The target is an acylphosphatase from Bacillota.

Target sequence: MTFKKKLRKFQNNYVSNKVKNTVIPKFKTSPIVRKKIIFSGKVQKVGFRFETFELANKLELKGYVKNTNNNTVELEVQGEEERIDFLIKNMINLKRAKVVDVEIVEIPLLEDESDFIIIKG

Starting nanobody sequence: QVQLVESGGGLVQAGGSLRLSCAASESPISDYSVGWFRQAPGPEREFVATILSSLDFSYYRNSVKGRFTISRDNAKNTVYLQMNNMKPEDTAVYYCAARVSGISTDSGAYDYWGQGTQVTVSS

Predicted structure:
């Protein structure tokens, strides 16, 4: 196992434990929506996608997260809006990253989406 | 349906401050997420800041972060935008807008709009 792979495993374990210990608030019932979100800044190579993935699954959300060629992270996420907004707040405030700008747009729902996944670039 | 009226615009020298008010009527402002948008010469309204109805959360476009502060006073049914250390590039018509829920930086997601207030920053 290379040094780079050992570092990624350590980072993933840290993120998993952090998300496991995150207190999820009680959400009021809210409409099901889908949002497309672009995070800009120091958001790649800091465990950003993995934390999004872990937290989205804990929030029972569907969609995907991926790195882009423009050094941003692209997220499409579907579920109850209160849960989506909690995810967005946590990712913007992630101290390990430096989120400089965020675009958030509502987009049409998808019908045949069962999971939240990481799309590898 | 909420009705919104902006006030507090005007002329300010670079480095100066202005405070915009977005007074709501017909509904409690606390039921809405409120955004400020601005339009300089050109076709698009640019996102400036938002304050959510349900979370203790505000978000700012990067170019105003640290200079502008959005706040809400539910007792006065008003949202404010405090603009400090203003720059000529802040010159625009400023609009407040409301939506029932959720974070958005897309002006098209906001249902209720004020008339706008002109802000001009002289160099």
């Amino acid at each position: 196992m290379t040094f780079k792979k050992k570092l990624r495993k350590f980072q993933n374990n840290y993120v998993s434990n952090k998300v496991k210990n995150t207190v999820i608030p009680k959400f009021k019932t809210s409409p099901i929506v889908r949002k497309k979100i672009i995070f800009s800044g120091k958001v790649q190579k800091v465990g950003f996608r993995f934390e999004t993935f872990e937290l989205a699954n804990k929030l029972e959300l569907k969609g995907y997260v991926k790195n882009t060629n423009n050094n941003t992270v692209e997220l499409e996420v579907q579920g109850e809006e209160e849960r989506i907004d909690f995810l967005i707040k946590n990712m913007i405030n992630l101290k390990r990253a430096k989120v400089v700008d965020v675009e958030i747009v509502e987009i049409p729902l998808l019908e045949d989406e069962s999971d939240f996944i990481i799309i590898k670039g | 349906q909420v009705q919104l009226v902006e006030s507090g615009g005007g002329l300010v020298q670079a480095g100066g401050s202005l405070r915009l008010s977005c007074a709501a009527s017909e509904s409690p402002i606390s039921d809405y997420s409120v955004g400020w948008f601005r339009q300089a010469p050109g076709p698009e309204r640019e996102f400036v800041a938002t304050i959510l109805s349900s979370l203790d959360f505000s978000y700012y476009r990067n170019s105003v972060k640290g200079r502008f502060t959005i706040s809400r006073d539910n007792a006065k049914n008003t949202v404010y935008l405090q603009m400090n250390n203003m720059k000529p590039e802040d010159t625009a018509v400023y609009y407040c807008a409301a939506r029932v829920s959720g974070i958005s930086t897309d002006s098209g997601a906001y249902d209720y709009w004020g008339q706008g207030t002109q802000v001009t920053v002289s160099s």

Every structure and binding outcome here is a computed prediction, and nothing has been measured.

What happens when the binder's CDR3 loop takes both Ile103→Asn and Ser104→Met? Ile103 rests against target Asp85 and hydrogen-bonds through its backbone to target Lys35 and Asp85, while Ser104 bonds to the backbone of target Ile104. The pair comes out far behind in the prediction. No reliable binding arrangement emerges, so the loop may have lost its fit, though neither change can be singled out.

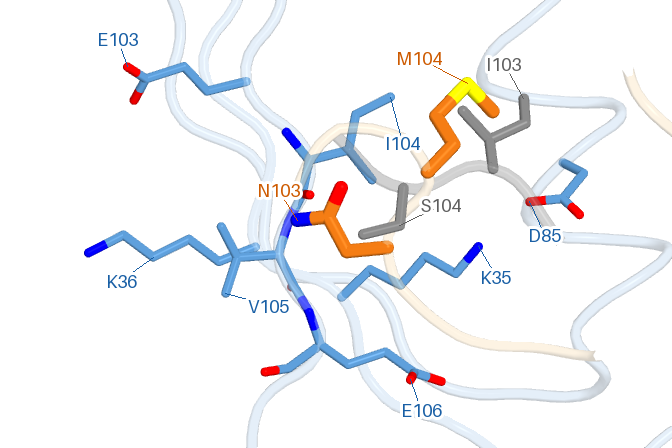
Ile103→Asn and Ser104→Met overlaid on the parent's pose near target Lys35, Asp85 and Ile104, with old side chains gray, new ones orange and target residues blue. Throughout, dashed lines are the polar contacts of just the one model drawn; a bond that most other predictions lack is treated as absent in the text.

How does Tyr59→Thr fare in CDR2? The tyrosine lies against target Ile92 and Val102 and hydrogen-bonds to target Asp101 and the Val102 backbone. The change is expected to enhance affinity, and this design becomes the parent sequence for the next round. Threonine only grazes Ile92 and Val102, but binder Asn62 now meets target Asp101, and binder Lys65 bonds to the target's Val100 backbone. The smaller residue may let the framework settle closer.

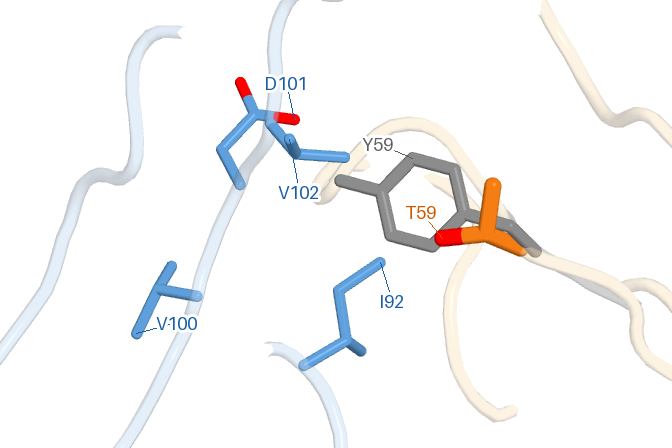
Tyr59→Thr beside target Ile92, Val100, Asp101 and Val102.

What about Phe57→Leu together with Ser104→Asn? The binder's phenyl ring sits against target Lys89 and Ile92, and its serine bonds to the target's Ile104 backbone. Predicted affinity drops sharply. The model cannot place this variant with confidence; losing the ring's broad surface, the serine's bond or both could be responsible.

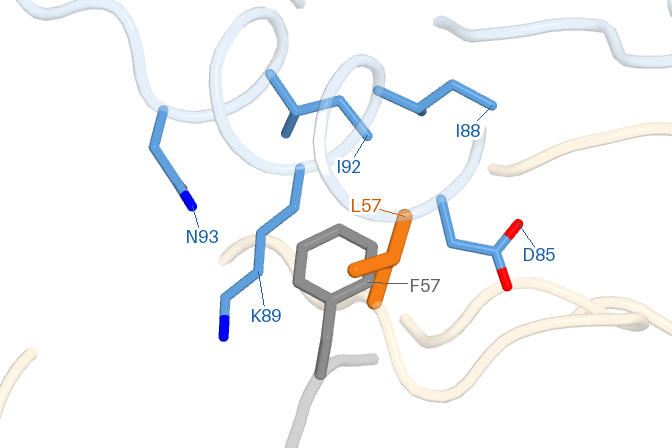
Phe57→Leu near target Ile88, Lys89 and Ile92.

What does Ser54→Glu do in CDR2, where the serine hydrogen-bonds to target Glu82? It is expected to hurt badly, and it yields no dependable pose. The likely cause is that a small hydrogen-bond donor gives way to a longer, negatively charged side chain, which Glu82 would repel.

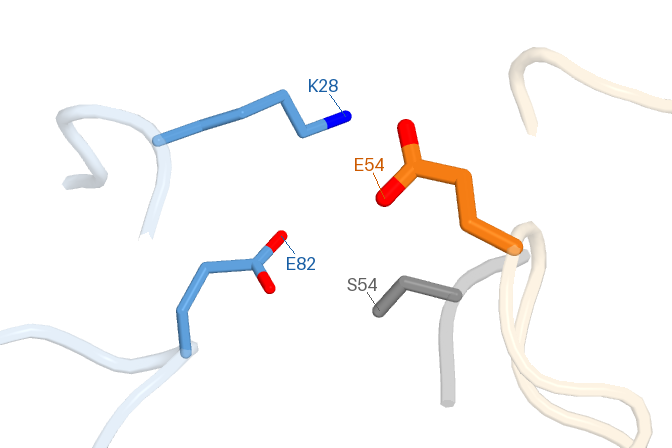
Ser54→Glu overlaid on the parent's pose near target Lys28 and Glu82.

How does CDR3 respond to Thr105→Arg? The threonine lies against target Ile104, on a strand, and bonds to that residue's backbone through both its own backbone and its hydroxyl. This round finishes well behind the parent sequence in the prediction. The binder docks differently, with arginine against target Val100 and its backbone bonded to target Asp101. Threonine's short, strand-favoring side chain probably helps hold the original pairing.

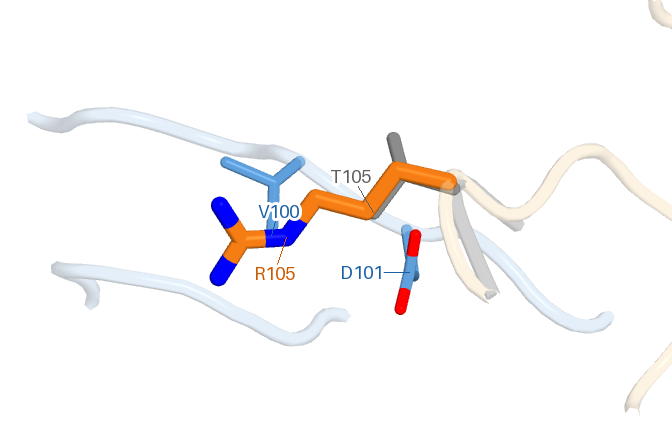
Thr105→Arg near target Val100 and Asp101, with the parent overlaid on the variant's pose.

Where do Leu55→Met and Arg99→Lys lead? In CDR2, Leu55 touches target Asp85 and Lys89; in CDR3, Arg99 forms salt bridges with target Glu81 and Glu106 but sits near the target's positive Lys35. The pair comes out ahead in the prediction, and both changes are kept. Methionine also reaches target Phe86. Lysine retains only the Glu81 bridge and, in this model, avoids Lys35, while binder Gly102 loses a backbone bond to Glu81. Broader packing or reduced repulsion could explain the gain, but their effects cannot be separated.

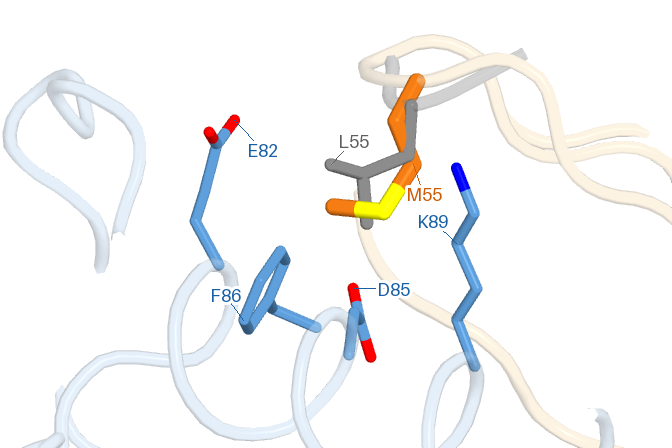
Leu55→Met beside target Asp85, Phe86 and Lys89.

What if Thr59→Tyr now restores the binder's original residue, replacing a threonine that only brushes target Ile92 and Val102? The prediction is essentially unchanged, and threonine stays. Tyrosine recovers its packing and hydrogen bonds, while binder Asn62 loses touch with target Asp101. These may offset each other, and threonine's earlier advantage seems to depend on the surrounding sequence.

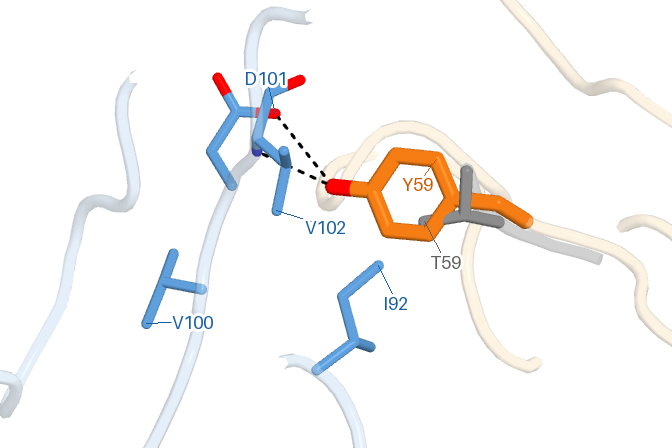
Thr59→Tyr beside target Ile92, Asp101 and Val102.

Does Ser54→Thr make a difference? In the current parent sequence, this serine makes only glancing contact with target Glu82. The two designs come out about level in the prediction, so serine remains. Threonine fits against Glu82, suggesting room for an extra methyl group on a small, neutral side chain.

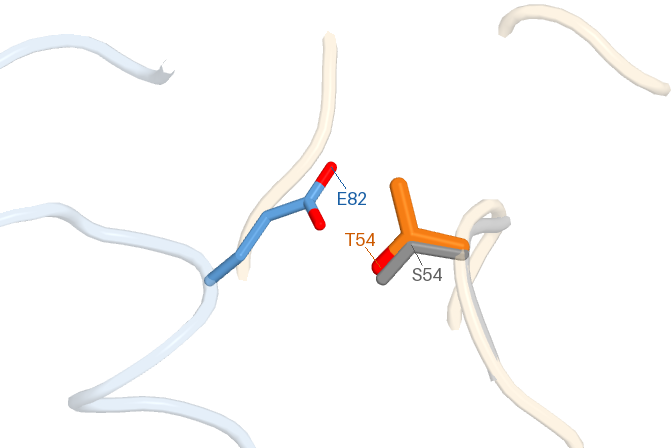
Ser54→Thr next to target Glu82.

What follows from Lys99→Gly, at the binder's salt bridge to target Glu81? The change is expected to reduce affinity greatly, and the binder finds no convincing placement. Glycine removes the positive charge and loosens the backbone, either of which could unsettle CDR3.

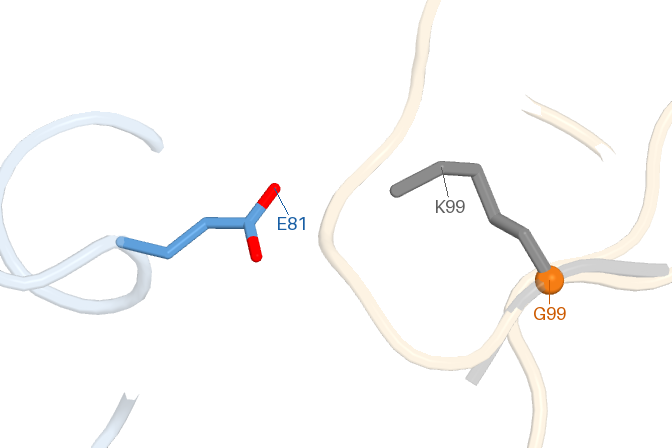
Lys99→Gly overlaid on the parent's pose near target Glu81.

And Gly102→Arg, further along CDR3? The glycine skims target Lys35, Glu81 and Asp85. The variant falls far behind in the prediction, with no trustworthy pose. Although the nearby acids might attract arginine, it may be too bulky here, or the loop may need a bend that glycine makes easily.

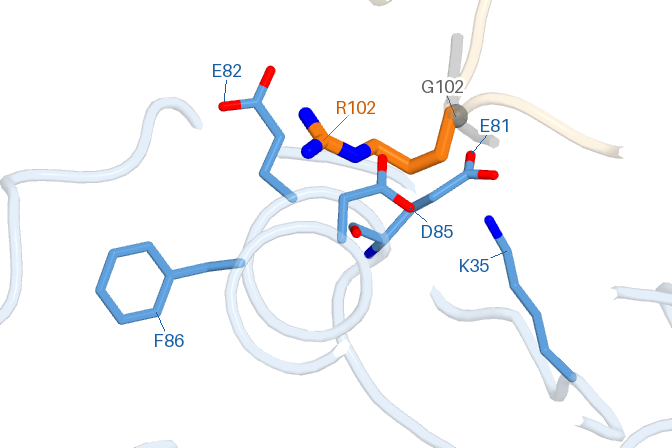
Gly102→Arg overlaid on the parent's pose near target Lys35, Glu81 and Asp85.

How do Phe57→Ala and Ile103→Val work together? Binder Phe57 covers target Lys89 and Ile92. Binder Ile103 nestles against target Asp85, Ile88 and Ile104, with backbone bonds to target Lys35 and Asp85. A large loss of affinity is predicted. The binder shifts to another pose, where alanine touches only Lys89 and valine lies against target Val102, pairing backbones with it. Shrinking both hydrophobic side chains probably removes support for the earlier arrangement.

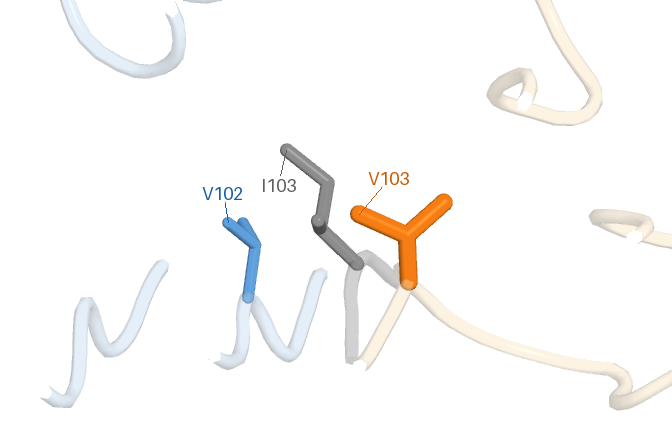
Ile103→Val near target Val102, with the parent overlaid on the variant's pose.

What comes of Leu52→Asn, at a CDR2 leucine that leans on target Asp85? This change is expected to help and joins the parent sequence. Asparagine hydrogen-bonds to Asp85, plausibly suiting the carboxylate better than a hydrocarbon does. Its neighbors adjust too: binder Ser54 bonds to target Glu82, binder Phe57 reaches target Ile88, and binder Thr59 settles against target Val102. In exchange, binder Met55 leaves target Lys89, and binder Ile103 stops packing against Asp85 and Ile88.

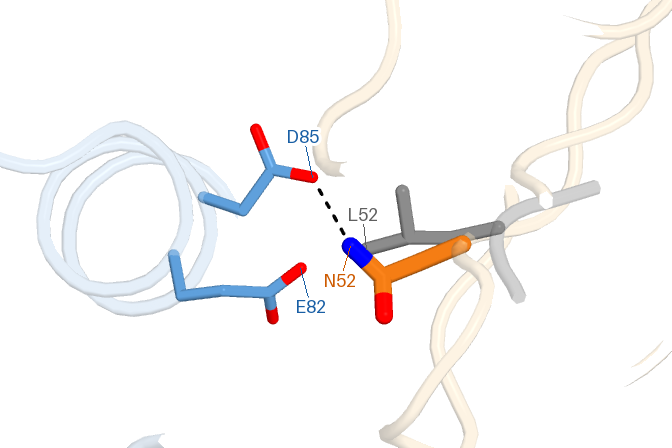
Leu52→Asn beside target Glu82 and Asp85.

What is the effect of Ser101→Ala in CDR3? The serine both touches and hydrogen-bonds to target Glu81. Predicted affinity holds about steady, and the change is not kept. Alanine preserves the packing without the bond, binder Asp106 gains contact with target Val105, and binder Lys65 loses its bond to the target's Val99 backbone. The hydroxyl appears dispensable.

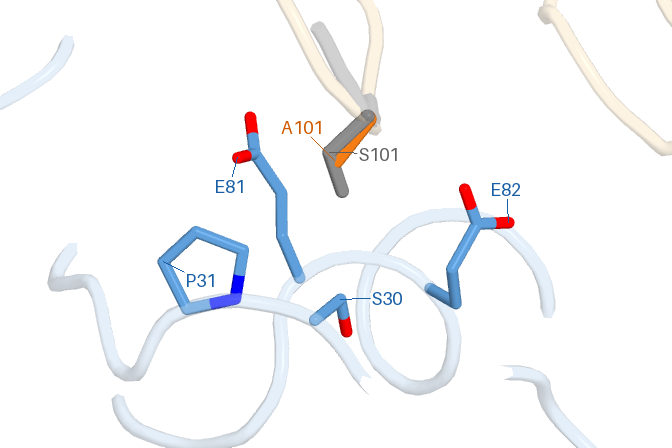
Ser101→Ala near target Ser30, Pro31 and Glu81.

How does the binder take Asp56→Leu with Lys99→Tyr? Asp56, in CDR2, has no consistent target partner, while Lys99 bridges to target Glu81 and now lies near target Lys35. The prediction puts this pair far behind and offers no firm pose. Losing the salt bridge would fit the earlier glycine result, although the new leucine could also contribute.

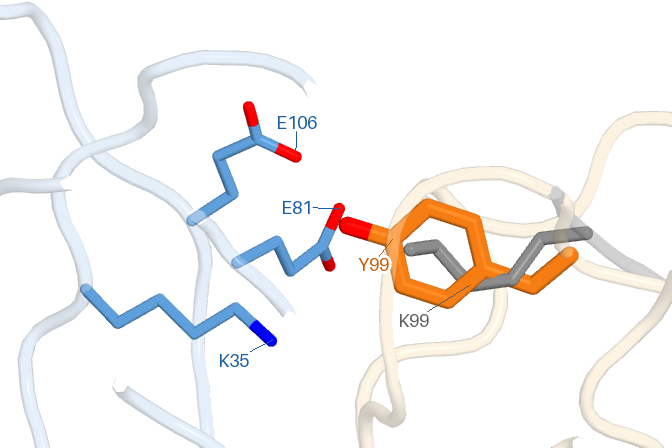
Lys99→Tyr overlaid on the parent's pose near target Lys35, Glu81 and Glu106.

What do Ser53→His and Phe57→Gln bring to CDR2? The serine hydrogen-bonds to target Lys28, and the ring spans target Ile88, Lys89 and Ile92. Together they are expected to hurt considerably. Histidine bonds to target Glu82 instead, glutamine keeps only Lys89, and binder Thr59 loses its packing against target Val102. Polar glutamine is probably a poor match for the isoleucines, though this round does not isolate it.

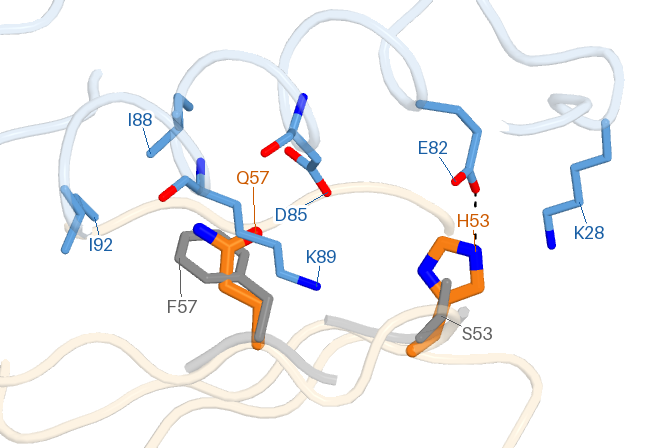
Ser53→His and Phe57→Gln near target Lys28, Glu82, Ile88, Lys89 and Ile92.

Where does Asn52→Glu with Gly102→Arg land? Binder Asn52 hydrogen-bonds to target Asp85, and the glycine's backbone bonds to target Glu81. Computed affinity falls steeply, and the binder's placement is uncertain. Glutamate may repel Asp85, but the arginine alone was already very costly in an earlier parent sequence, so glutamate's share is unknown.

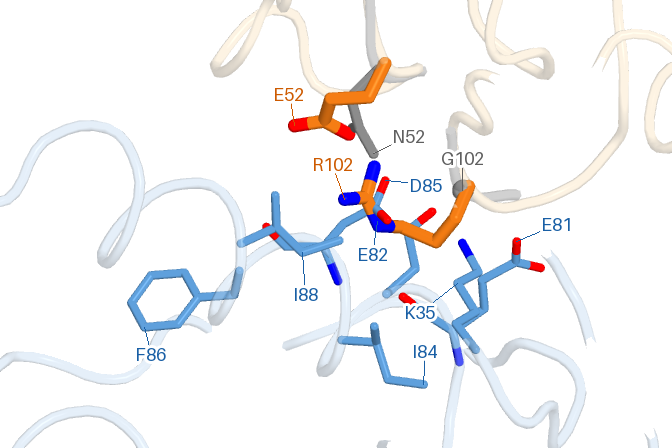
Asn52→Glu and Gly102→Arg overlaid on the parent's pose near target Lys35, Glu81 and Asp85.

The best design overall carries Leu52→Asn, Leu55→Met, Tyr59→Thr and Arg99→Lys, and comes out far ahead of the starting nanobody in the prediction.

Final sequence: QVQLVESGGGLVQAGGSLRLSCAASESPISDYSVGWFRQAPGPEREFVATINSSMDFSTYRNSVKGRFTISRDNAKNTVYLQMNNMKPEDTAVYYCAAKVSGISTDSGAYDYWGQGTQVTVSS

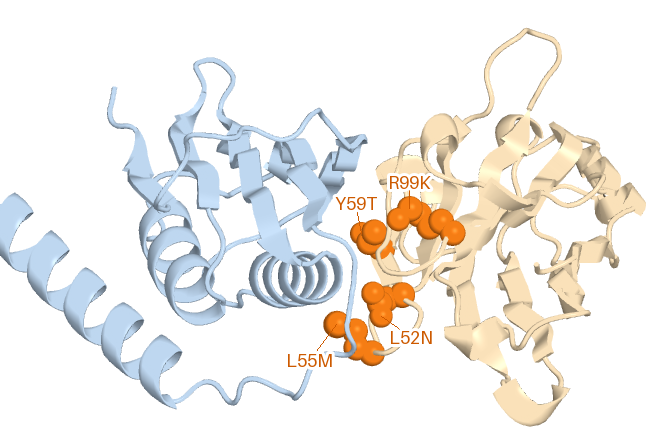
The whole final complex, with the target pale blue, the binder pale orange and side chains that differ from the start as orange spheres.

Against the target's acidic helical patch of Glu81, Glu82 and Asp85, the predictions favor hydrogen-bond donors and a well-placed positive charge. On the binder, that means asparagine at 52, serine or threonine at 54, and a basic residue such as lysine at 99. Further along the helix they favor hydrophobic cover, with binder Met55 against target Phe86 and binder Phe57 across target Ile88, Lys89 and Ile92, although both positions were only ever changed in pairs.

In the binder's CDR3, the predictions favor keeping tiny Gly102, hydrophobic Ile103, and the small hydroxyl residues Ser104 and Thr105, which bond to the backbone of target Ile104. Binder position 59 accepts threonine or tyrosine, and 101 accepts serine or alanine. The binder changes to avoid are an acid facing target Glu82, an uncharged residue at 99, arginine at 102 or 105, and probably any loss of the ring at 57.